# Side-chain substitutions in a minibinder against a phage tail fiber protein

Target, a phage tail fiber protein: MALKLRTVKTYPLDGSTVDFNITFEYLARKFVSVTLSSKDRKELILNQDFRFTTKTQITTTRAWSSSDGYTMIEIRRYTSATDRLVDFSDGSILRAYDLNIAQVQTLHVAEEARDLTADTIGVNNDGNLDARGRRI

Starting binder: NEERIREIIRFLQRSIEMLEAALAELEEEEDEDEEDEEERRYRYFLIRVIRIIIGSVRRALERLERRRQ

All structures and substitution effects described here come from computational prediction, and none is measured.

## The first helix and the amino terminus

Step 1 puts glutamine in place of Arg4 and alanine in place of Ser15, both in the binder's first helix, and the variant is predicted to bind far more weakly than the starting design. Arg4 lies against target Tyr78 and Leu116, hydrogen-bonds to the Thr79 backbone and forms a salt bridge with Glu112. Ser15 hydrogen-bonds to target Arg84 and Thr106. Glutamine lacks the charge and alanine the hydroxyl, but the variant has no reliable placement, and either loss could matter.

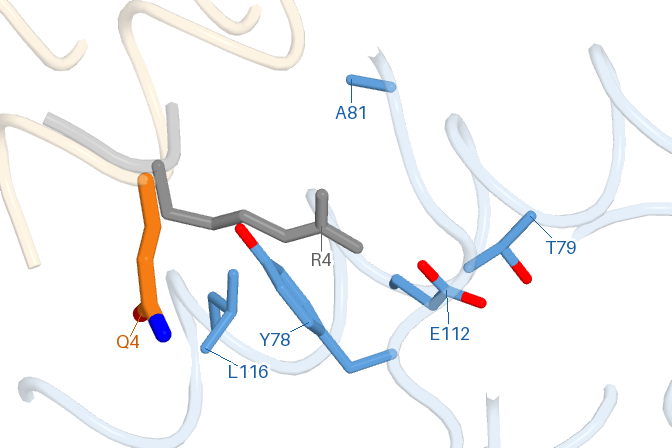
Glutamine (orange) in place of Arg4 (gray), with target Tyr78, Thr79, Glu112 and Leu116 in blue. These views use one predicted model apiece and draw its polar contacts as dashes; a bond that most other predictions lack is treated as absent in the text.

Step 2 introduces tyrosine in place of Ser15 and aspartate in place of Met18, and the modelled interface deteriorates sharply. Met18 originally rests on target Arg84 and Phe88, while the new contacts are uncertain. A short, charged aspartate plausibly suits the aromatic ring poorly, and tyrosine may overfill the serine's space.

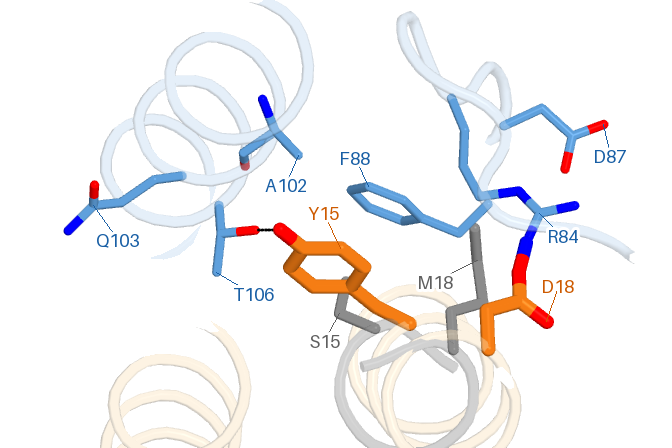
Tyrosine in place of Ser15 and aspartate in place of Met18, near target Arg84, Phe88 and Thr106.

With serine in place of Asn1, step 3 greatly underperforms in silico. Asn1 sits in the binder's amino-terminal loop and has no persistent contact with the target, yet the variant cannot be docked with confidence. The contacts do not explain this result.

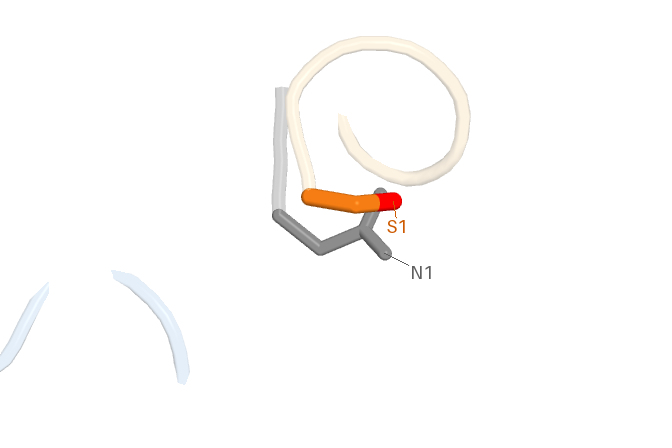
Serine in place of Asn1, with no target residue near enough to show.

Step 4 combines glutamate in place of Ser15 with asparagine in place of Arg63, on the second helix, and is predicted to bind more weakly. Glu15 trades the serine's hydrogen bonds for a salt bridge with target Arg84. Asn63 removes a positive charge from beside target Arg114, and binder Val57 loses contact with target Thr106. Both charge changes look favorable, so the cost may lie in fitting a longer side chain at position 15, although the pair is not separated.

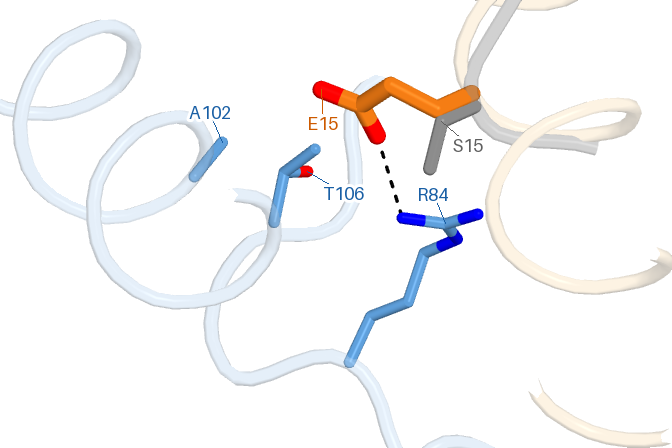
Glutamate in place of Ser15, beside target Arg84, Ala102 and Thr106.

Step 5 tests valine in place of Arg4 alone, and the modelled interface deteriorates severely. No dependable binding arrangement remains. Valine is hydrophobic, but its short, neutral side chain cannot reproduce arginine's bonds to target Thr79 and Glu112, and its branching is less suited to a helix.

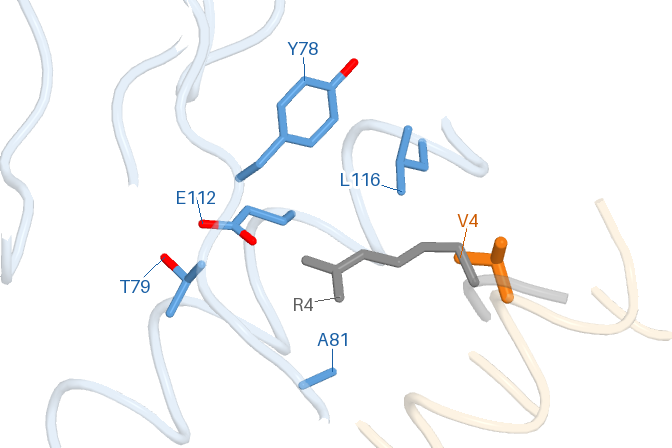
Valine in place of Arg4, among target Tyr78, Thr79, Glu112 and Leu116.

In step 6, tyrosine in place of Phe11 and arginine in place of Leu19 give a design predicted to bind much more weakly. Phe11, midway along the first helix, nestles among target Ala81, Arg84, Gln105, Thr106 and Val109, and its backbone hydrogen-bonds to Arg84. Leu19 only grazes target Leu99. The variant's geometry is unresolved, but an added hydroxyl may fit poorly in the enclosed site, or a charge may be unwelcome at position 19.

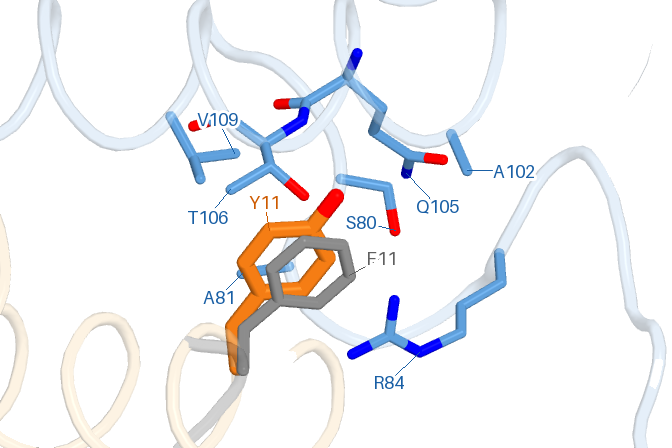
Tyrosine in place of Phe11, overlaid on the earlier pose, with target Ala81, Arg84, Gln105, Thr106 and Val109.

Step 7, with proline in place of Leu12 and glycine in place of Ser15, underperforms by a wide margin in silico. Leu12 makes only light contact with target Thr106 and Val109, and the variant finds no convincing position. Proline lacks the amide hydrogen that a helix needs, so distortion next to binder Phe11 is a plausible cause.

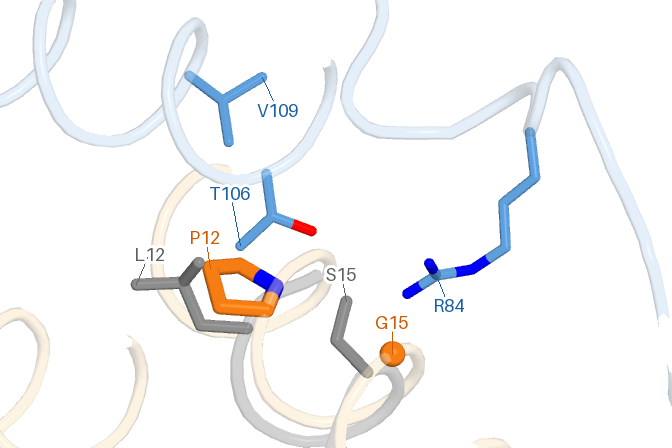
Proline in place of Leu12 and glycine in place of Ser15, overlaid on the earlier pose near target Arg84, Thr106 and Val109.

Step 8 puts phenylalanine in place of Leu12, and the design is predicted to bind more weakly. A larger hydrophobic group could in principle extend leucine's slight contact with target Thr106 and Val109, but no trustworthy complex emerges. The rigid ring may be the wrong shape for this space.

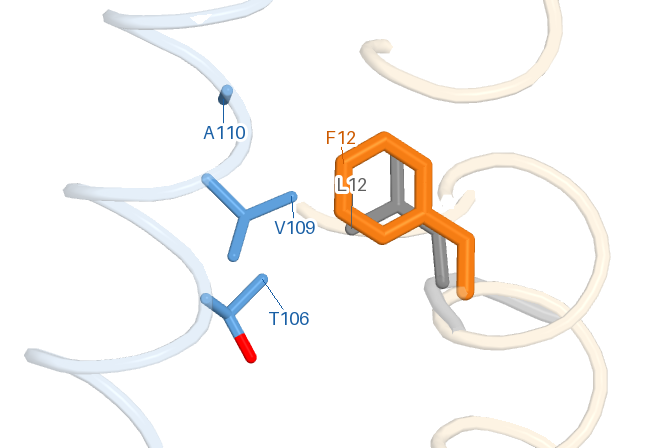
Phenylalanine in place of Leu12, facing target Thr106, Val109 and Ala110.

With threonine in place of Phe11 and tyrosine in place of Ala22 in step 9, the modelled interface deteriorates greatly. The binder's placement becomes uncertain. Threonine probably leaves much of the site between target Ala81 and Val109 empty, while tyrosine adds bulk where alanine just brushes target Phe88 and Leu94. Neither substitution is isolated.

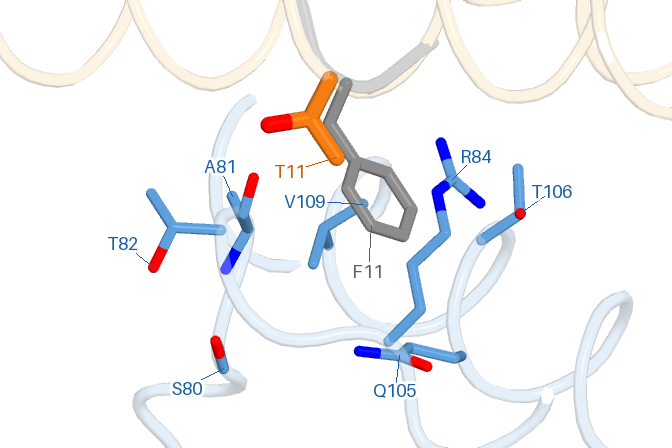
Threonine in place of Phe11, superimposed on the earlier pose, with target Ala81, Arg84, Thr106 and Val109.

Alanine in place of Arg4, in step 10, heavily underperforms in silico. It too yields no reliable complex. Because alanine favors helices, the likelier cause is the loss of arginine's reach and charge around target Tyr78, Thr79, Glu112 and Leu116. The starting design is still the running best.

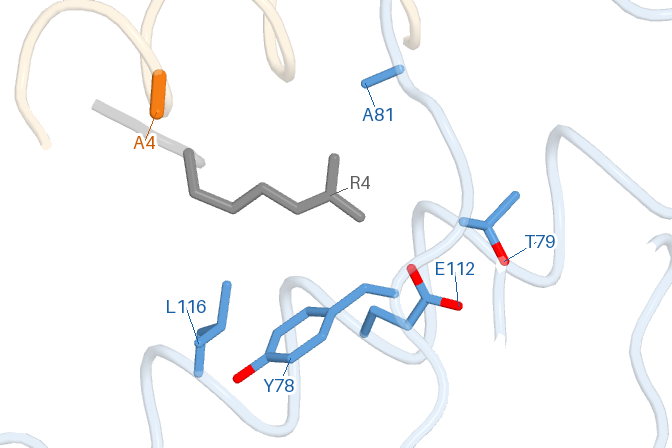
Alanine in place of Arg4, with target Tyr78, Thr79, Glu112 and Leu116.

## The target loop around Phe88

Step 11 introduces arginine in place of Glu25, late in the first helix, and the design is predicted to bind more tightly. Glutamate only skims target Gly91, whereas arginine hydrogen-bonds to the backbone of target Ser92. A long hydrogen-bond donor plausibly suits the exposed carbonyls of this loop. Elsewhere, binder Arg67 gains a hydrogen bond to target Thr117, and binder Arg63 no longer sits close to target Arg114. Arg25 is carried forward in the running best.

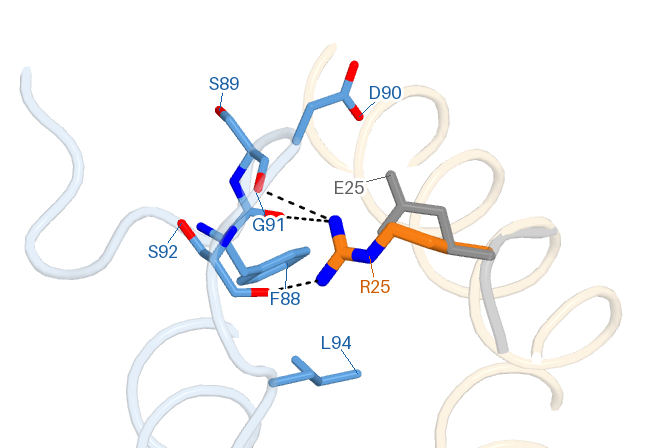
Arginine in place of Glu25, alongside target Phe88, Gly91, Ser92 and Leu94.

Step 12 adds glutamate in place of Met18 and tryptophan in place of Leu46, and the modelled interface deteriorates drastically. In the running best, Met18 covers target Arg84 and Phe88, and Leu46 on the second helix meets target Leu94. The new contacts cannot be assigned. As in step 2, an acid at position 18 may sacrifice nonpolar packing, though tryptophan's bulk could equally be responsible.

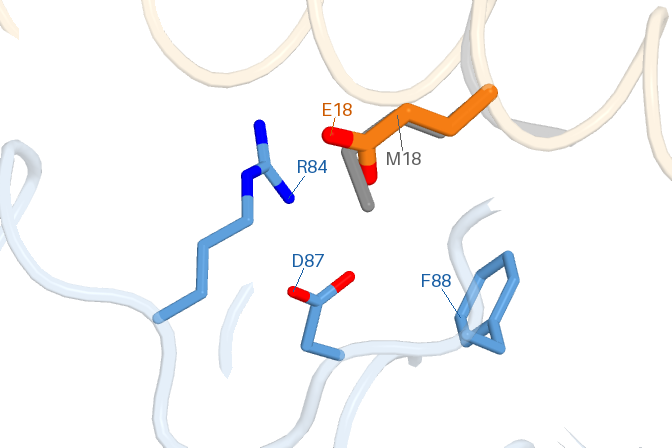
Glutamate in place of Met18, overlaid on the earlier pose beside target Arg84, Asp87 and Phe88.

## The second helix against the target helix

Step 13, with methionine in place of Ile53 and glutamate in place of Ser56, outperforms the running best in silico. Met53 keeps isoleucine's packing against target Leu99 and Gln103 and adds a hydrogen bond from its backbone to Gln103. Ser56 has no stable partner, but the longer Glu56 also hydrogen-bonds to that glutamine. Fuller engagement of target Gln103 probably explains the gain, which cannot be assigned to either substitution alone. Both are kept.

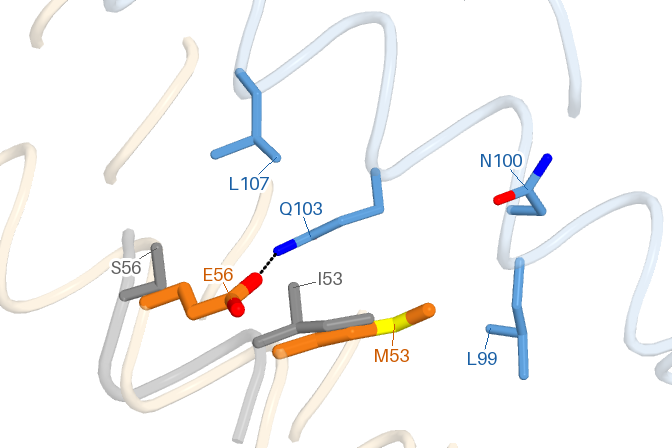
Methionine in place of Ile53 and glutamate in place of Ser56, near target Leu99, Gln103 and Leu107.

In step 14, with leucine in place of Ala60 and threonine in place of Leu64, the modelled interface improves. Leu60 sits against target Ala110, which alanine hardly reaches, while Thr64 retains only a trace of leucine's contact with target Ala113. Target Thr106 gains packing from binder Leu12 but loses its contact with Val57 and its hydrogen bond to Ser15. Binder Arg67 also loses a hydrogen bond to the target Arg114 backbone. The new hydrophobic packing may outweigh these losses, and both substitutions join the running best.

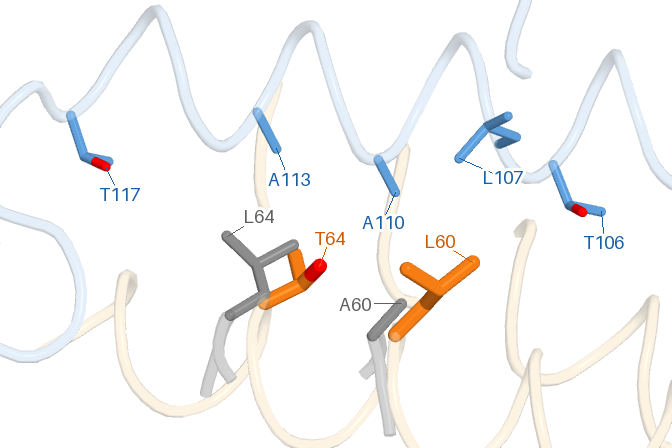
Leucine in place of Ala60 and threonine in place of Leu64, with target Thr106, Ala110, Ala113 and Thr117.

## The first helix at target Arg84 and Glu112

Step 15 pairs glutamine in place of Ser15 with arginine in place of Tyr44 and is predicted to bind far more weakly. Ser15 hydrogen-bonds to target Arg84, whereas Gln15 bonds to Thr106. Position 44, on the second helix, has no lasting target contact in either form. Binder Val57 regains target Thr106, but Phe11 loses its backbone bond to target Arg84, and Leu12 and Leu46 lose their packing against target Thr106 and Ala96, respectively.

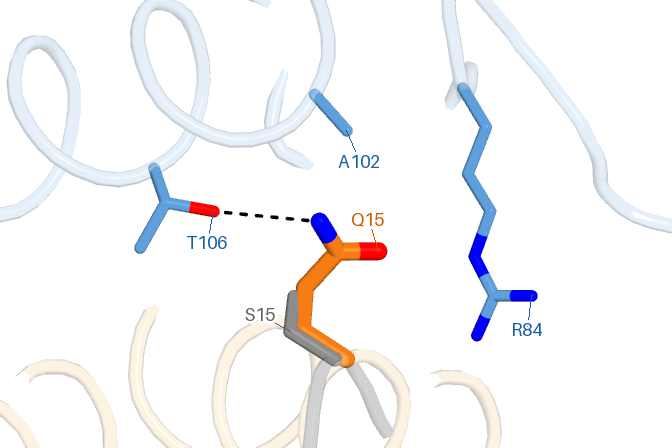
Glutamine in place of Ser15, near target Arg84, Ala102 and Thr106.

Step 16 isolates glutamine in place of Ser15, which by itself greatly underperforms in silico. The hydrogen bond again moves from target Arg84 to Thr106, and binder Val57 replaces Leu12 against that threonine. Phe11 loses both its packing and its backbone bond with target Arg84, which now lies near the like charge of binder Arg14. The longer side chain appears to unsettle the contacts around Arg84.

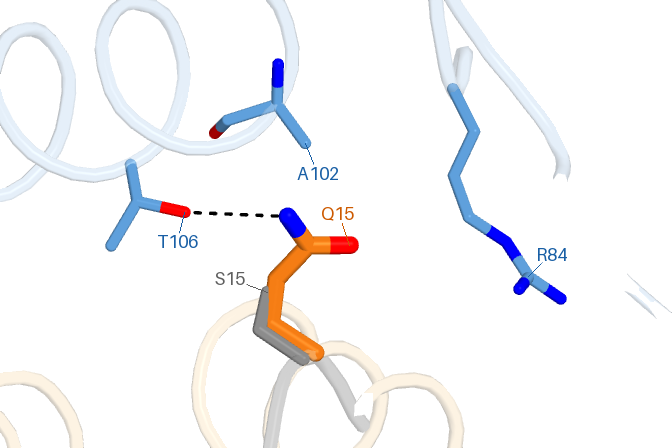
Glutamine in place of Ser15 as a single substitution, with target Arg84, Ala102 and Thr106.

When step 17 combines glutamine in place of Ser15 with phenylalanine in place of Leu26, the modelled interface deteriorates steeply. Leu26, toward the end of the first helix, normally rests on target Leu94, and the variant has no well-defined placement. Gln15 is enough to cause a large loss, so this says little about phenylalanine.

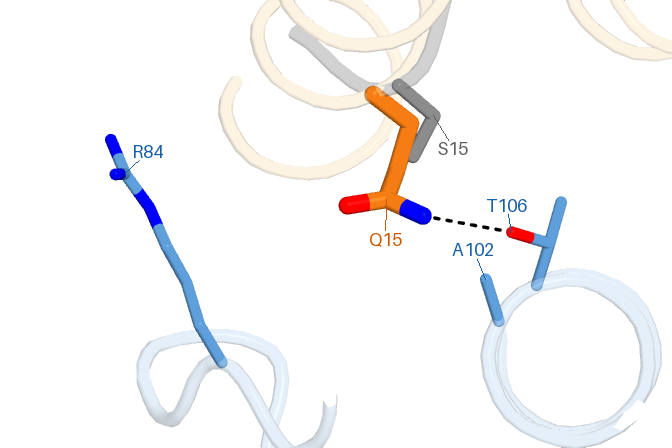
Glutamine in place of Ser15, shown with target Arg84, Ala102 and Thr106.

Step 18 puts glycine in place of Ser15, and predicted binding is essentially unchanged. Gly15 gives up the hydrogen bond and makes only glancing contact with target Arg84. Target Thr106 meets binder Val57 instead of Phe11 and Leu12. Small size therefore seems more important here than the hydroxyl, which also points toward proline as the problem in step 7. The running best keeps serine.

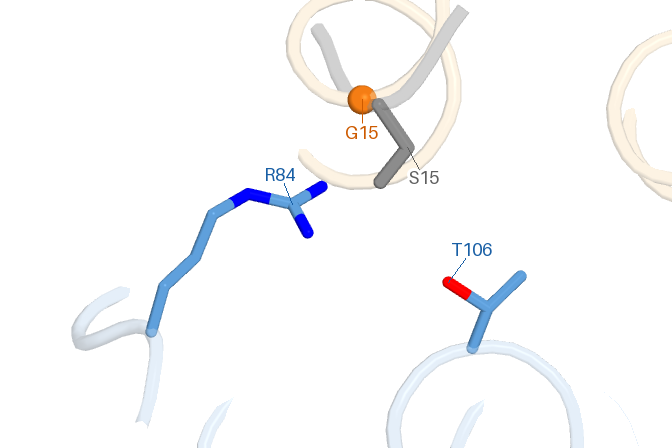
Glycine in place of Ser15, beside target Arg84 and Thr106.

With proline in place of Arg4, step 19 is predicted to bind much more weakly. No credible complex forms. Proline cannot supply the salt bridge to target Glu112 or the hydrogen bond to Thr79. It may also disturb the helix, but the valine and alanine results suggest that losing arginine is sufficient.

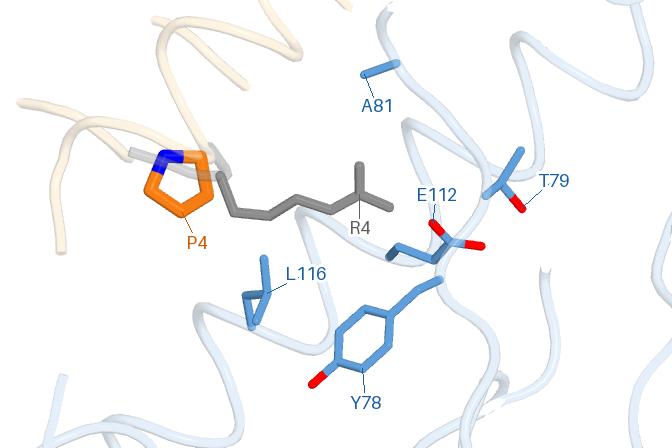
Proline in place of Arg4, among target Tyr78, Thr79, Glu112 and Leu116.

## The whole interface

The overall best is the design from step 14: NEERIREIIRFLQRSIEMLEAALARLEEEEDEDEEDEEERRYRYFLIRVIRIMIGEVRRLLERTERRRQ

It carries Arg25, Met53, Glu56, Leu60 and Thr64, far outperforms the starting design in silico, and has a confidently predicted interface.

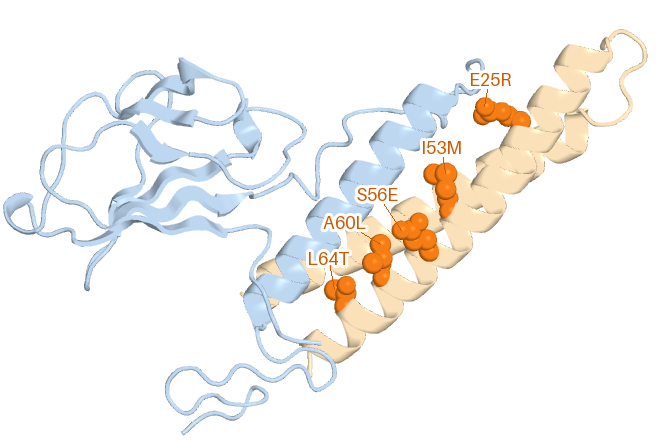
The final complex, with the target pale blue, the binder pale orange and the substituted side chains as orange spheres.

On the binder's first helix, the predictions favor arginine at position 4, where one long, positive side chain engages target Tyr78, Thr79, Glu112 and Leu116. They favor a small residue at position 15, serine or glycine, beside target Arg84, and arginine at position 25 to reach the target backbone at Phe88 and Ser92. Phe11 and Met18 provide nonpolar packing that appears worth preserving, although they are varied only alongside other substitutions.

On the second helix, the favored design sets hydrophobic Leu46, Ile50 and Met53 against the target patch of Leu94, Ala96 and Leu99. It also offers a hydrogen-bond acceptor at position 56 to target Gln103 and a leucine at position 60 to target Ala110, each supported as part of a pair.

The predictions disfavor replacing Arg4, putting glutamine at position 15 or phenylalanine at position 12, and, for reasons the contacts do not reveal, serine at position 1. On the weaker evidence of paired substitutions, they also argue against other large residues at position 15, acids at position 18 and proline in the middle of the first helix.